# Binder design against a SnoaL-like domain protein

The target is a bacterial SnoaL-like domain protein.

Target sequence: MTLTKAETVQKENISDAEIVARGWDAVARGDWDTLISDYCEDMIFVMPGQDDVLEGKASFRNALNNLGTALPVGFEITSIRHIGELGEVVSIIEWKSDKVPGGSQLAVLFRLKDAKVLEERWFIDTEQWKAAF

Starting minibinder sequence: MKLTKEQAEELIEEMKKIAEKYMKEHGLKVGGTFYFAQIFVFARAAKMAEEGADDDEILDAFDQYNFSSKKSKKVQKELKKEFKKALKRLKQ

Backbone model:
Amino acid sequence: MTLTKAETVQKENISDAEIVARGWDAVARGDWDTLISDYCEDMIFVMPGQDDVLEGKASFRNALNNLGTALPVGFEITSIRHIGELGEVVSIIEWKSDKVPGGSQLAVLFRLKDAKVLEERWFIDTEQWKAAF
Amino acid sequence: MKLTKEQAEELIEEMKKIAEKYMKEHGLKVGGTFYFAQIFVFARAAKMAEEGADDDEILDAFDQYNFSSKKSKKVQKELKKEFKKALKRLKQ
């Protein structure tokens, strides 16, 4: 006897890691409107090294607009993978730029609520990130 | 009136130095959330000036972020004032 009724009514839900992955695909296209559609209105964005945060989806959207004019020359994500479930996903990223040709690493913690990003927190060598600009 | 590309690049570099000074004076760490947000604002504002946007439109770029700390909000206001002064100087 198999329980096929529940299996045949399977909802095609996207996992939290898949939500994060499609966000990075939107970043690669510069499609900021698609990216932020997966973010909470009260999300926060955090870089390492201080106790301040960027508050709100609108503020983050504005930062993304500015990113397109301020990305490091030759910036490239050379490797990316995603790990996590149950509202927490970490993206493990290797990147390089013309001024950081040996490359560096970035980890990004995403905390999700109801399949939308509530927190995006970067773990990056801030001296290398600063040097890239 | 438009800035040249060279003037826009000089403005960005000047503003980076001013930002690091003000941030250190207020106990904010260079290289964090606020610092990189300001770098992006400077780059956008300078490019708008290079493209001939009105000064008020350019300066509105400084009002688009909401930071959690009062230190950051205060420094952001000071950086807007400094950018306005440098922009006026370069356009003379």
């Amino acid at each position: 006897m198999t329980l096929t009724k529940a299996e045949t009514v399977q909802k095609e839900n996207i996992s939290d890691a898949e939500i994060v992955a499609r966000g990075w695909d939107a970043v690669a296209r510069g499609d900021w409107d698609t990216l932020i559609s997966d973010y909470c209105e009260d999300m926060i964005f955090v870089m390492p090294g201080q106790d301040d945060v960027l508050e709100g989806k609108a503020s983050f959207r504005n930062a993304l607009n500015n990113l397109g004019t301020a990305l490091p020359v030759g910036f490239e994500i050379t490797s990316i993978r995603h790990i996590g479930e149950l509202g927490e996903v970490v993206s493990i990223i290797e990147w390089k730029s013309d001024k950081v040709p040996g490359g560096s690493q970035l980890a990004v913690l995403f905390r999700l609520k109801d399949a939308k990003v509530l927190e995006e927190r970067w773990f990056i060598d801030t001296e290398q990130w600063k040097a890239a600009f | 009136m438009k800035l040249t590309k060279e003037q826009a690049e000089e403005l960005i570099e000047e503003m980076k130095k001013i930002a690091e000074k003000y941030m250190k004076e207020h106990g904010l760490k260079v290289g964090g959330t606020f610092y990189f947000a300001q770098i992006f604002v400077f780059a956008r504002a300078a490019k708008m000036a290079e493209e001939g946007a009105d000064d008020d439109e350019i300066l509105d770029a400084f009002d688009q972020y909401n930071f959690s700390s009062k230190k950051s909000k205060k420094v952001q206001k000071e950086l807007k004032k400094e950018f306005k002064k440098a922009l006026k100087r370069l356009k003379q």

Nothing here is measured: every structure and every effect on binding is a computed prediction.

## Contacts from the binder's helices and loops

True or false: E20Q, which alters a glutamate salt-bridged to target Lys130, binds less tightly than the starting design? True, it is predicted to bind less tightly, so the starting design remains the current lead. The variant cannot be placed reliably on the target. The likely cost is the salt bridge, since glutamine has glutamate's shape without its charge.

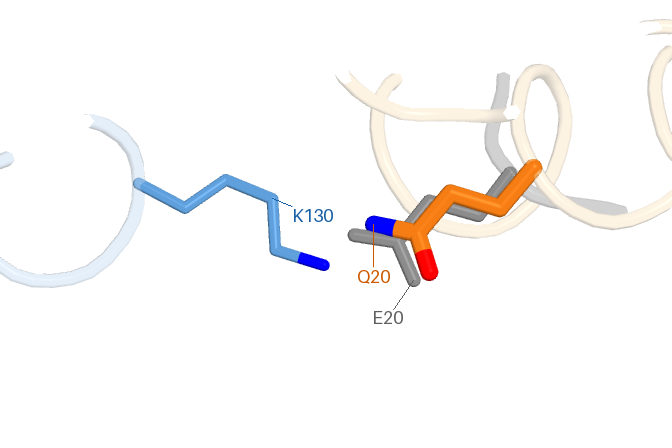
E20Q beside target Lys130, with the old side chain in gray, the new one in orange and the target in blue. In every panel, a dashed line is a polar contact in that particular model; the description keeps to bonds found in a majority of the models.

Does F67L, at a loop residue resting against target Asp52 and Leu54, improve or spoil binding? It seems to do neither in the prediction, and the swap is not kept. Leucine still meets Asp52 but no longer reaches Leu54, suggesting that the ring's extra reach adds little.

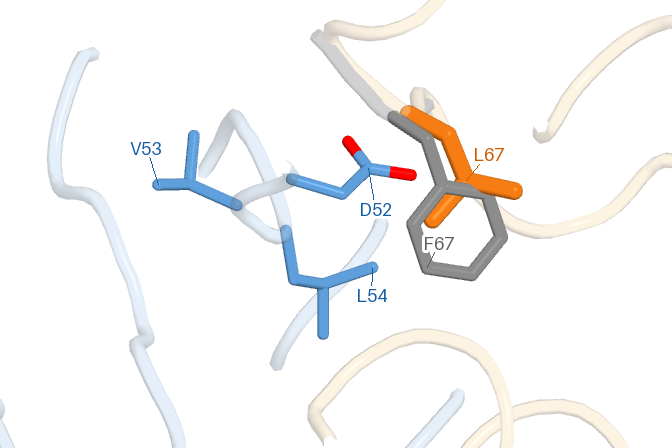
F67L with target Asp52, Val53 and Leu54.

Binder Phe36, in helix 2, nestles among target Met47, Trp129, Lys130 and Phe133. True or false: with F36L, the binder no longer binds as well as the current lead? True, predicted binding is far weaker. No trustworthy bound structure emerges, but leucine probably cannot fill the space that a broad, flat ring occupies.

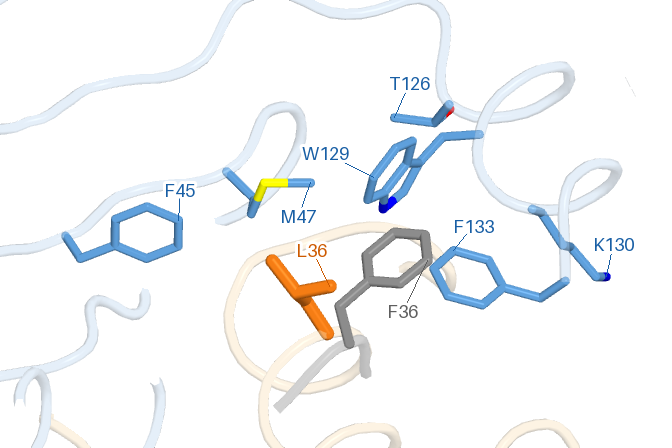
F36L among target Met47, Trp129, Lys130 and Phe133.

True or false: L28S, at a loop residue that only grazes target Gln50, loosens binding relative to the current lead? False; computed binding is roughly equal, and the lead stands. Serine has no stable target contact. Elsewhere, binder Lys16 and Ile39 reach target Phe133 and binder Gln64 hydrogen-bonds to target Asn66, while binder Asn66 and Ser68 lose hydrogen bonds. These shifts may offset one another.

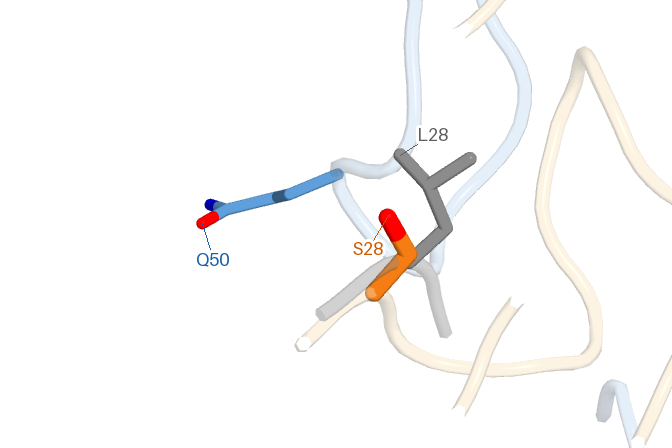
L28S near target Gln50.

Binder Tyr65 lies in a loop against target Leu54, Ser59, Asn62 and Ala63, and hydrogen-bonds to target Asn66. Does Y65I tend to help or harm binding? It is predicted to help greatly, and this variant becomes the current lead.

Isoleucine keeps the contacts with Leu54, Asn62 and Ala63 but gives up Ser59 and the hydrogen bond, and binder Phe67 loses touch with target Leu54. Those losses do not explain the gain. Possibly a compact, branched hydrophobic side chain settles here more easily than a long tyrosine.

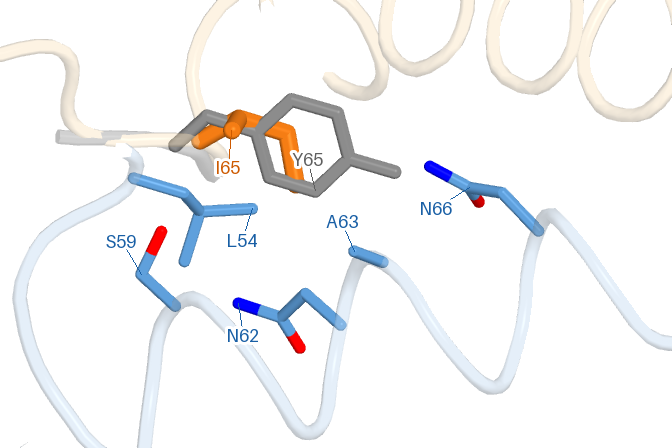
Y65I with target Leu54, Ser59, Asn62, Ala63 and Asn66.

## Along the binder's helix 2

Binder Thr33 hydrogen-bonds to the backbone of target Met47 and Asp52 and leans on target Met47 and Val53. True or false: with T33I, binding falls short of the current lead's? True, it is expected to fall far short. Isoleucine touches target Phe45, Met47, Val53 and Leu54, and binder Phe67 regains Leu54, but threonine's hydrogen bonds vanish. Added hydrophobic contact apparently cannot make up for a hydroxyl that satisfies polar backbone groups.

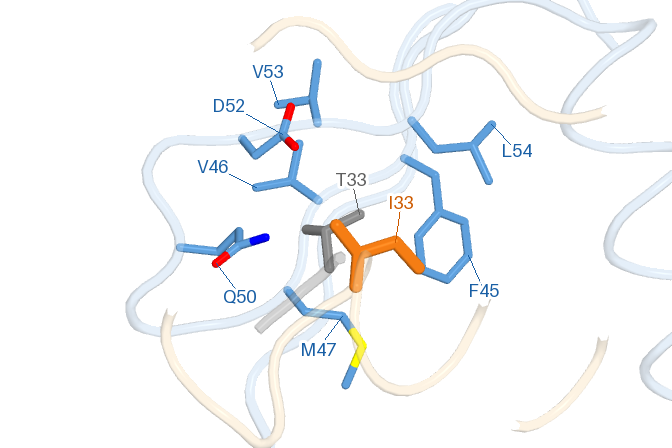
T33I with target Phe45, Met47, Asp52, Val53 and Leu54.

True or false: F40H, which changes a ring lying against target Asn66, Leu67, Ala70 and Phe133, binds less tightly than the current lead? True, and the predicted loss is large. Histidine keeps these neighbors except Leu67, and binder Ala43 loses target Ala70. A smaller, more polar ring is probably a poor match for this mostly hydrophobic patch.

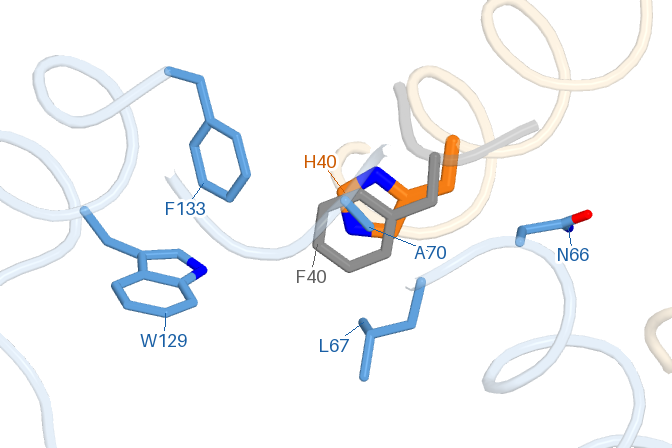
F40H with target Asn66, Leu67, Ala70, Trp129 and Phe133.

Would V41R, at a residue that just brushes target Asn66, improve or spoil binding? It is predicted to spoil it. Arginine also only brushes that residue, but other contacts shift. Binder Thr33 gains target Phe45 while losing Val53 and its hydrogen bond to Asp52. Binder Arg44 and Phe67 pick up target Asn65 and Val53, respectively, and binder Asn66 loses a hydrogen bond to target Glu55. The long, charged side chain may disturb how the helix sits.

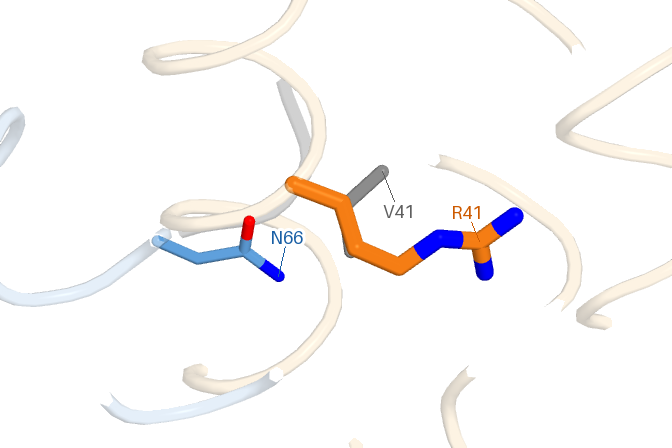
V41R near target Asn66.

True or false: with F36D replacing the ring amid target Met47, Trp129, Lys130 and Phe133, the binder no longer matches the current lead? True, modelled binding is much weaker. Aspartate only skims Met47 and Trp129. Binder Thr33 gains target Leu54, but binder Lys29 loses target Gly49, and binder Val30 and Tyr35 lose target Lys130. A short carboxylate likely leaves the site underfilled and is costly to remove from water, even with a lysine nearby.

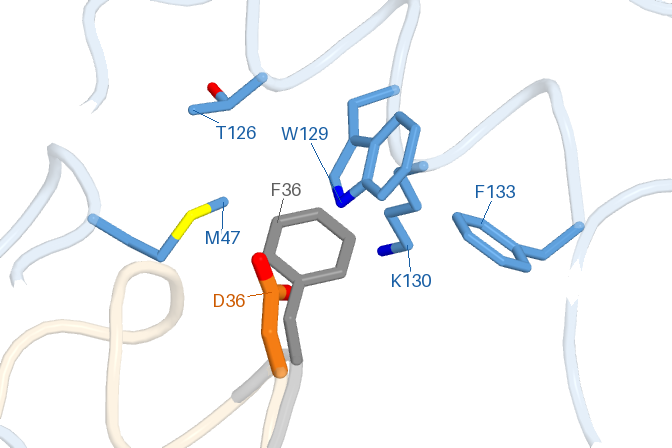
F36D among target Met47, Trp129, Lys130 and Phe133.

True or false: V41P, at the valine in glancing contact with target Asn66, binds less tightly than the current lead? True, its predicted hold is weaker. Proline does press against Asn66, binder Lys29 gains a backbone hydrogen bond to target Asp51, and binder Thr33 trades packing against target Met47 for Asp52 and Leu54. However, binder Phe36 loses target Lys130 and Phe133. Proline lacks the backbone NH that helices use for hydrogen bonding, so it may distort helix 2.

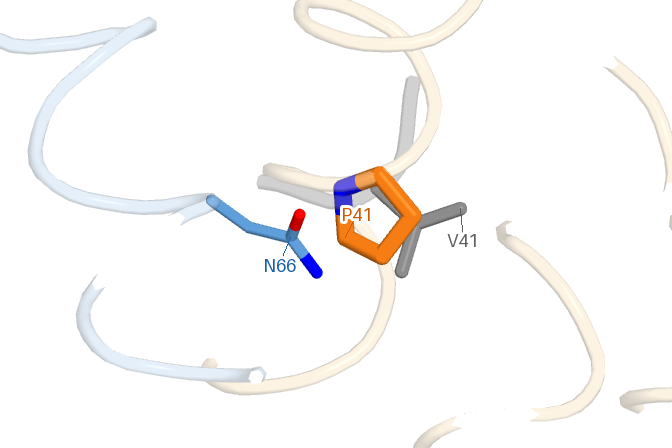
V41P near target Asn66.

Does F36I, in place of the ring that meets target Met47, Trp129, Lys130 and Phe133, strengthen or weaken binding? It weakens computed binding sharply. Isoleucine makes only faint contact with Trp129, while binder Lys29 and Thr33 lose their packing against target Gly49 and Met47, respectively. As with leucine, hydrophobicity alone seems insufficient without the ring's size and shape.

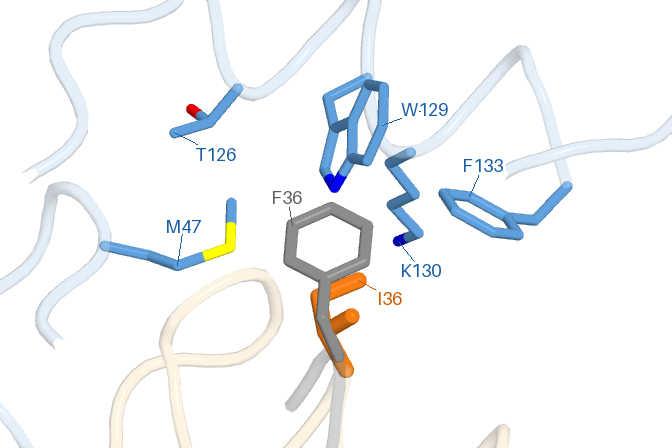
F36I among target Met47, Trp129, Lys130 and Phe133.

## The start of helix 2 and the loop before it

True or false: with L28I, at the leucine skirting target Gln50, the binder binds less well than the current lead? False; it is predicted to bind about as well, and the lead is unchanged. Like serine, isoleucine makes no lasting target contact, so this side chain probably contributes little to the interface.

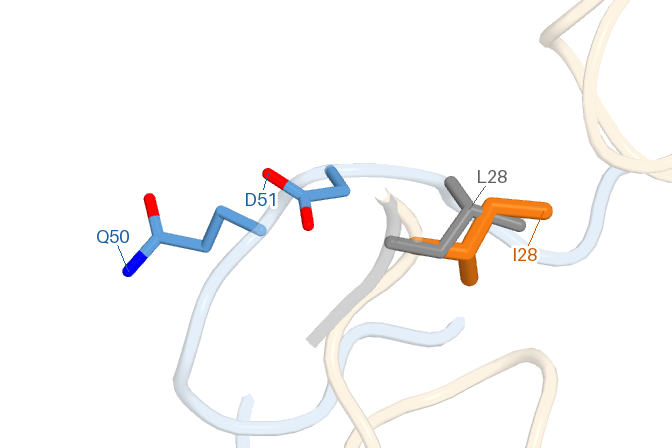
L28I near target Gln50 and Asp51.

True or false: F34Y, which adds a hydroxyl to a ring that hardly reaches target Asp52, binds less tightly than the current lead? True, by a wide predicted margin. Tyrosine has no consistent target contact, and binder Ile65 loses target Asn62. These small changes do not account for so large an effect. The ring may support the binder's own fold in a spot that cannot accommodate a hydroxyl.

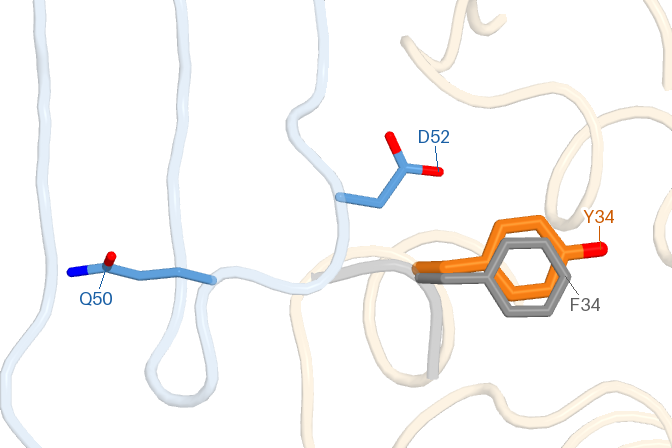
F34Y near target Gln50 and Asp52.

Is F36E, at the phenylalanine cradled by target Met47, Trp129, Lys130 and Phe133, likely to improve or spoil binding? It is predicted to spoil it severely. The complex is too uncertain for its contacts to be read. Glutamate is longer than aspartate, but presumably shares its problem of offering a charge where a broad nonpolar surface fits.

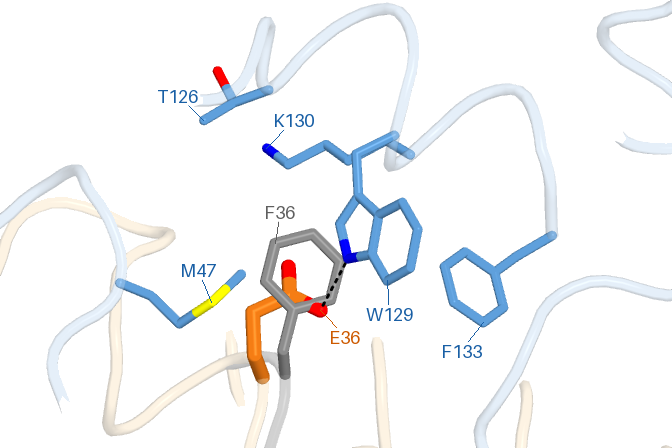
F36E among target Met47, Trp129, Lys130 and Phe133.

## The loop after helix 3, and helix 1

Binder Ser68 hydrogen-bonds to target Asp52 and the backbone of target Val53, using both its own backbone and its hydroxyl, and also touches target Glu55. True or false: with S68V, the binder no longer binds as well as the current lead? False; modelled binding is about the same, and the swap is not carried forward. Valine keeps the bonds made by the binder's backbone and rests against Val53 and Glu55. The hydroxyl seems dispensable here, or the new packing compensates for it.

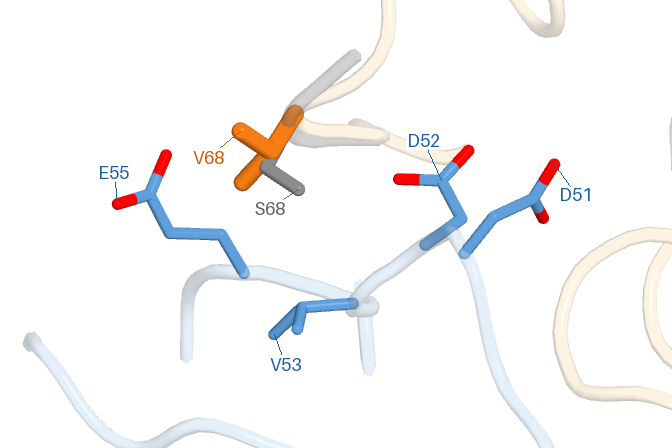
S68V with target Asp51, Asp52, Val53 and Glu55.

True or false: S68D, at that same serine alongside target Asp52, Val53 and Glu55, binds less tightly than the current lead? True, weaker binding is predicted. Aspartate makes the same backbone bonds and packing contacts as valine, but brings a negative charge close to Glu55. Since valine is tolerated, repulsion is a likelier cause than loss of the hydroxyl.

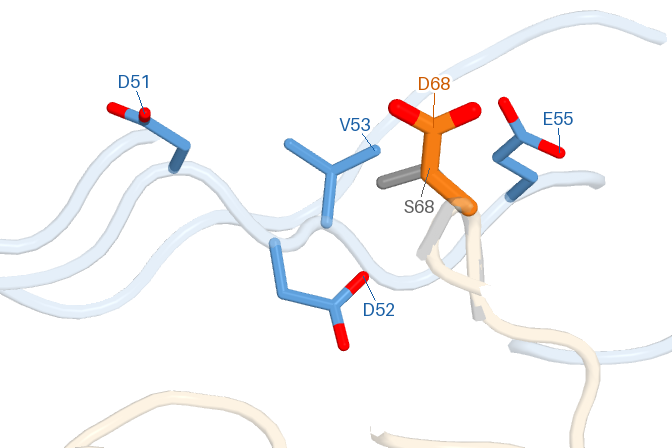
S68D with target Asp51, Asp52, Val53 and Glu55.

Does A19N, at a helix 1 residue with no stable target contact, improve or spoil binding? It is predicted to improve it, and this variant becomes the current lead. Asparagine makes no stable target contact either, so the contacts leave the gain unexplained. An indirect effect on helix 1, which carries binder Glu20, is possible.

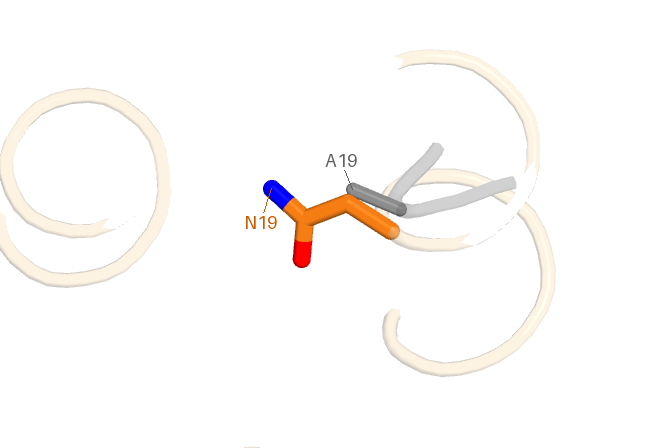
A19N, with no target residue close enough to be drawn.

## The interface as a whole

The best design overall is A19N+Y65I. It is predicted to bind far better than the starting design, and its interface is modelled with confidence.

Final sequence: MKLTKEQAEELIEEMKKINEKYMKEHGLKVGGTFYFAQIFVFARAAKMAEEGADDDEILDAFDQINFSSKKSKKVQKELKKEFKKALKRLKQ

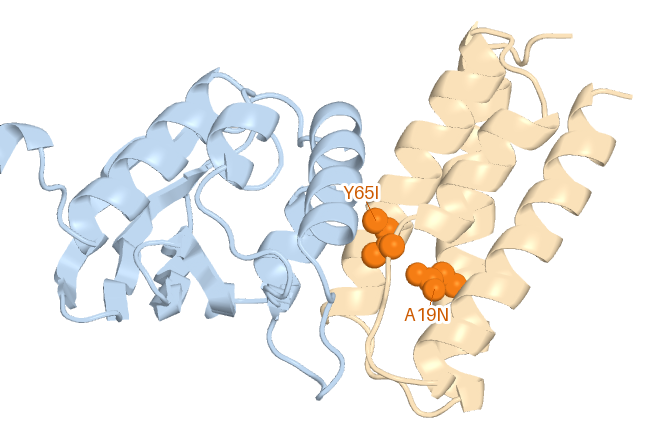
The whole final complex, with the target in pale blue, the binder in pale orange and the A19N+Y65I side chains as orange spheres.

The predictions favor a binder that presents large nonpolar rings from helix 2: Phe36 against target Met47, Trp129, Lys130 and Phe133, and Phe40 against target Asn66, Leu67, Ala70 and Phe133. They also favor a small hydroxyl-bearing residue at binder position 33, to bond with the target's backbone, and an acidic residue at position 20, to pair with target Lys130.

In the binder's loop after helix 3, compact isoleucine is strongly preferred to tyrosine at position 65. Binder residues 66 and 68 pair backbone to backbone with target Glu55 and Val53, and there is some freedom in the side chains: leucine is tolerated at 67 and valine at 68. Away from the main contacts, binder position 28 accepts serine or isoleucine, and asparagine is favored over alanine at 19 for reasons that remain unclear.

On the binder, the predictions argue against aliphatic or acidic replacements at 36, histidine at 40, and removing the hydroxyl at 33 or the charge at 20. They also disfavor a negative charge at 68, beside the target's acidic loop. Phe34 and Val41 are best retained too: although they scarcely meet the target, every swap tried at either lowers predicted binding.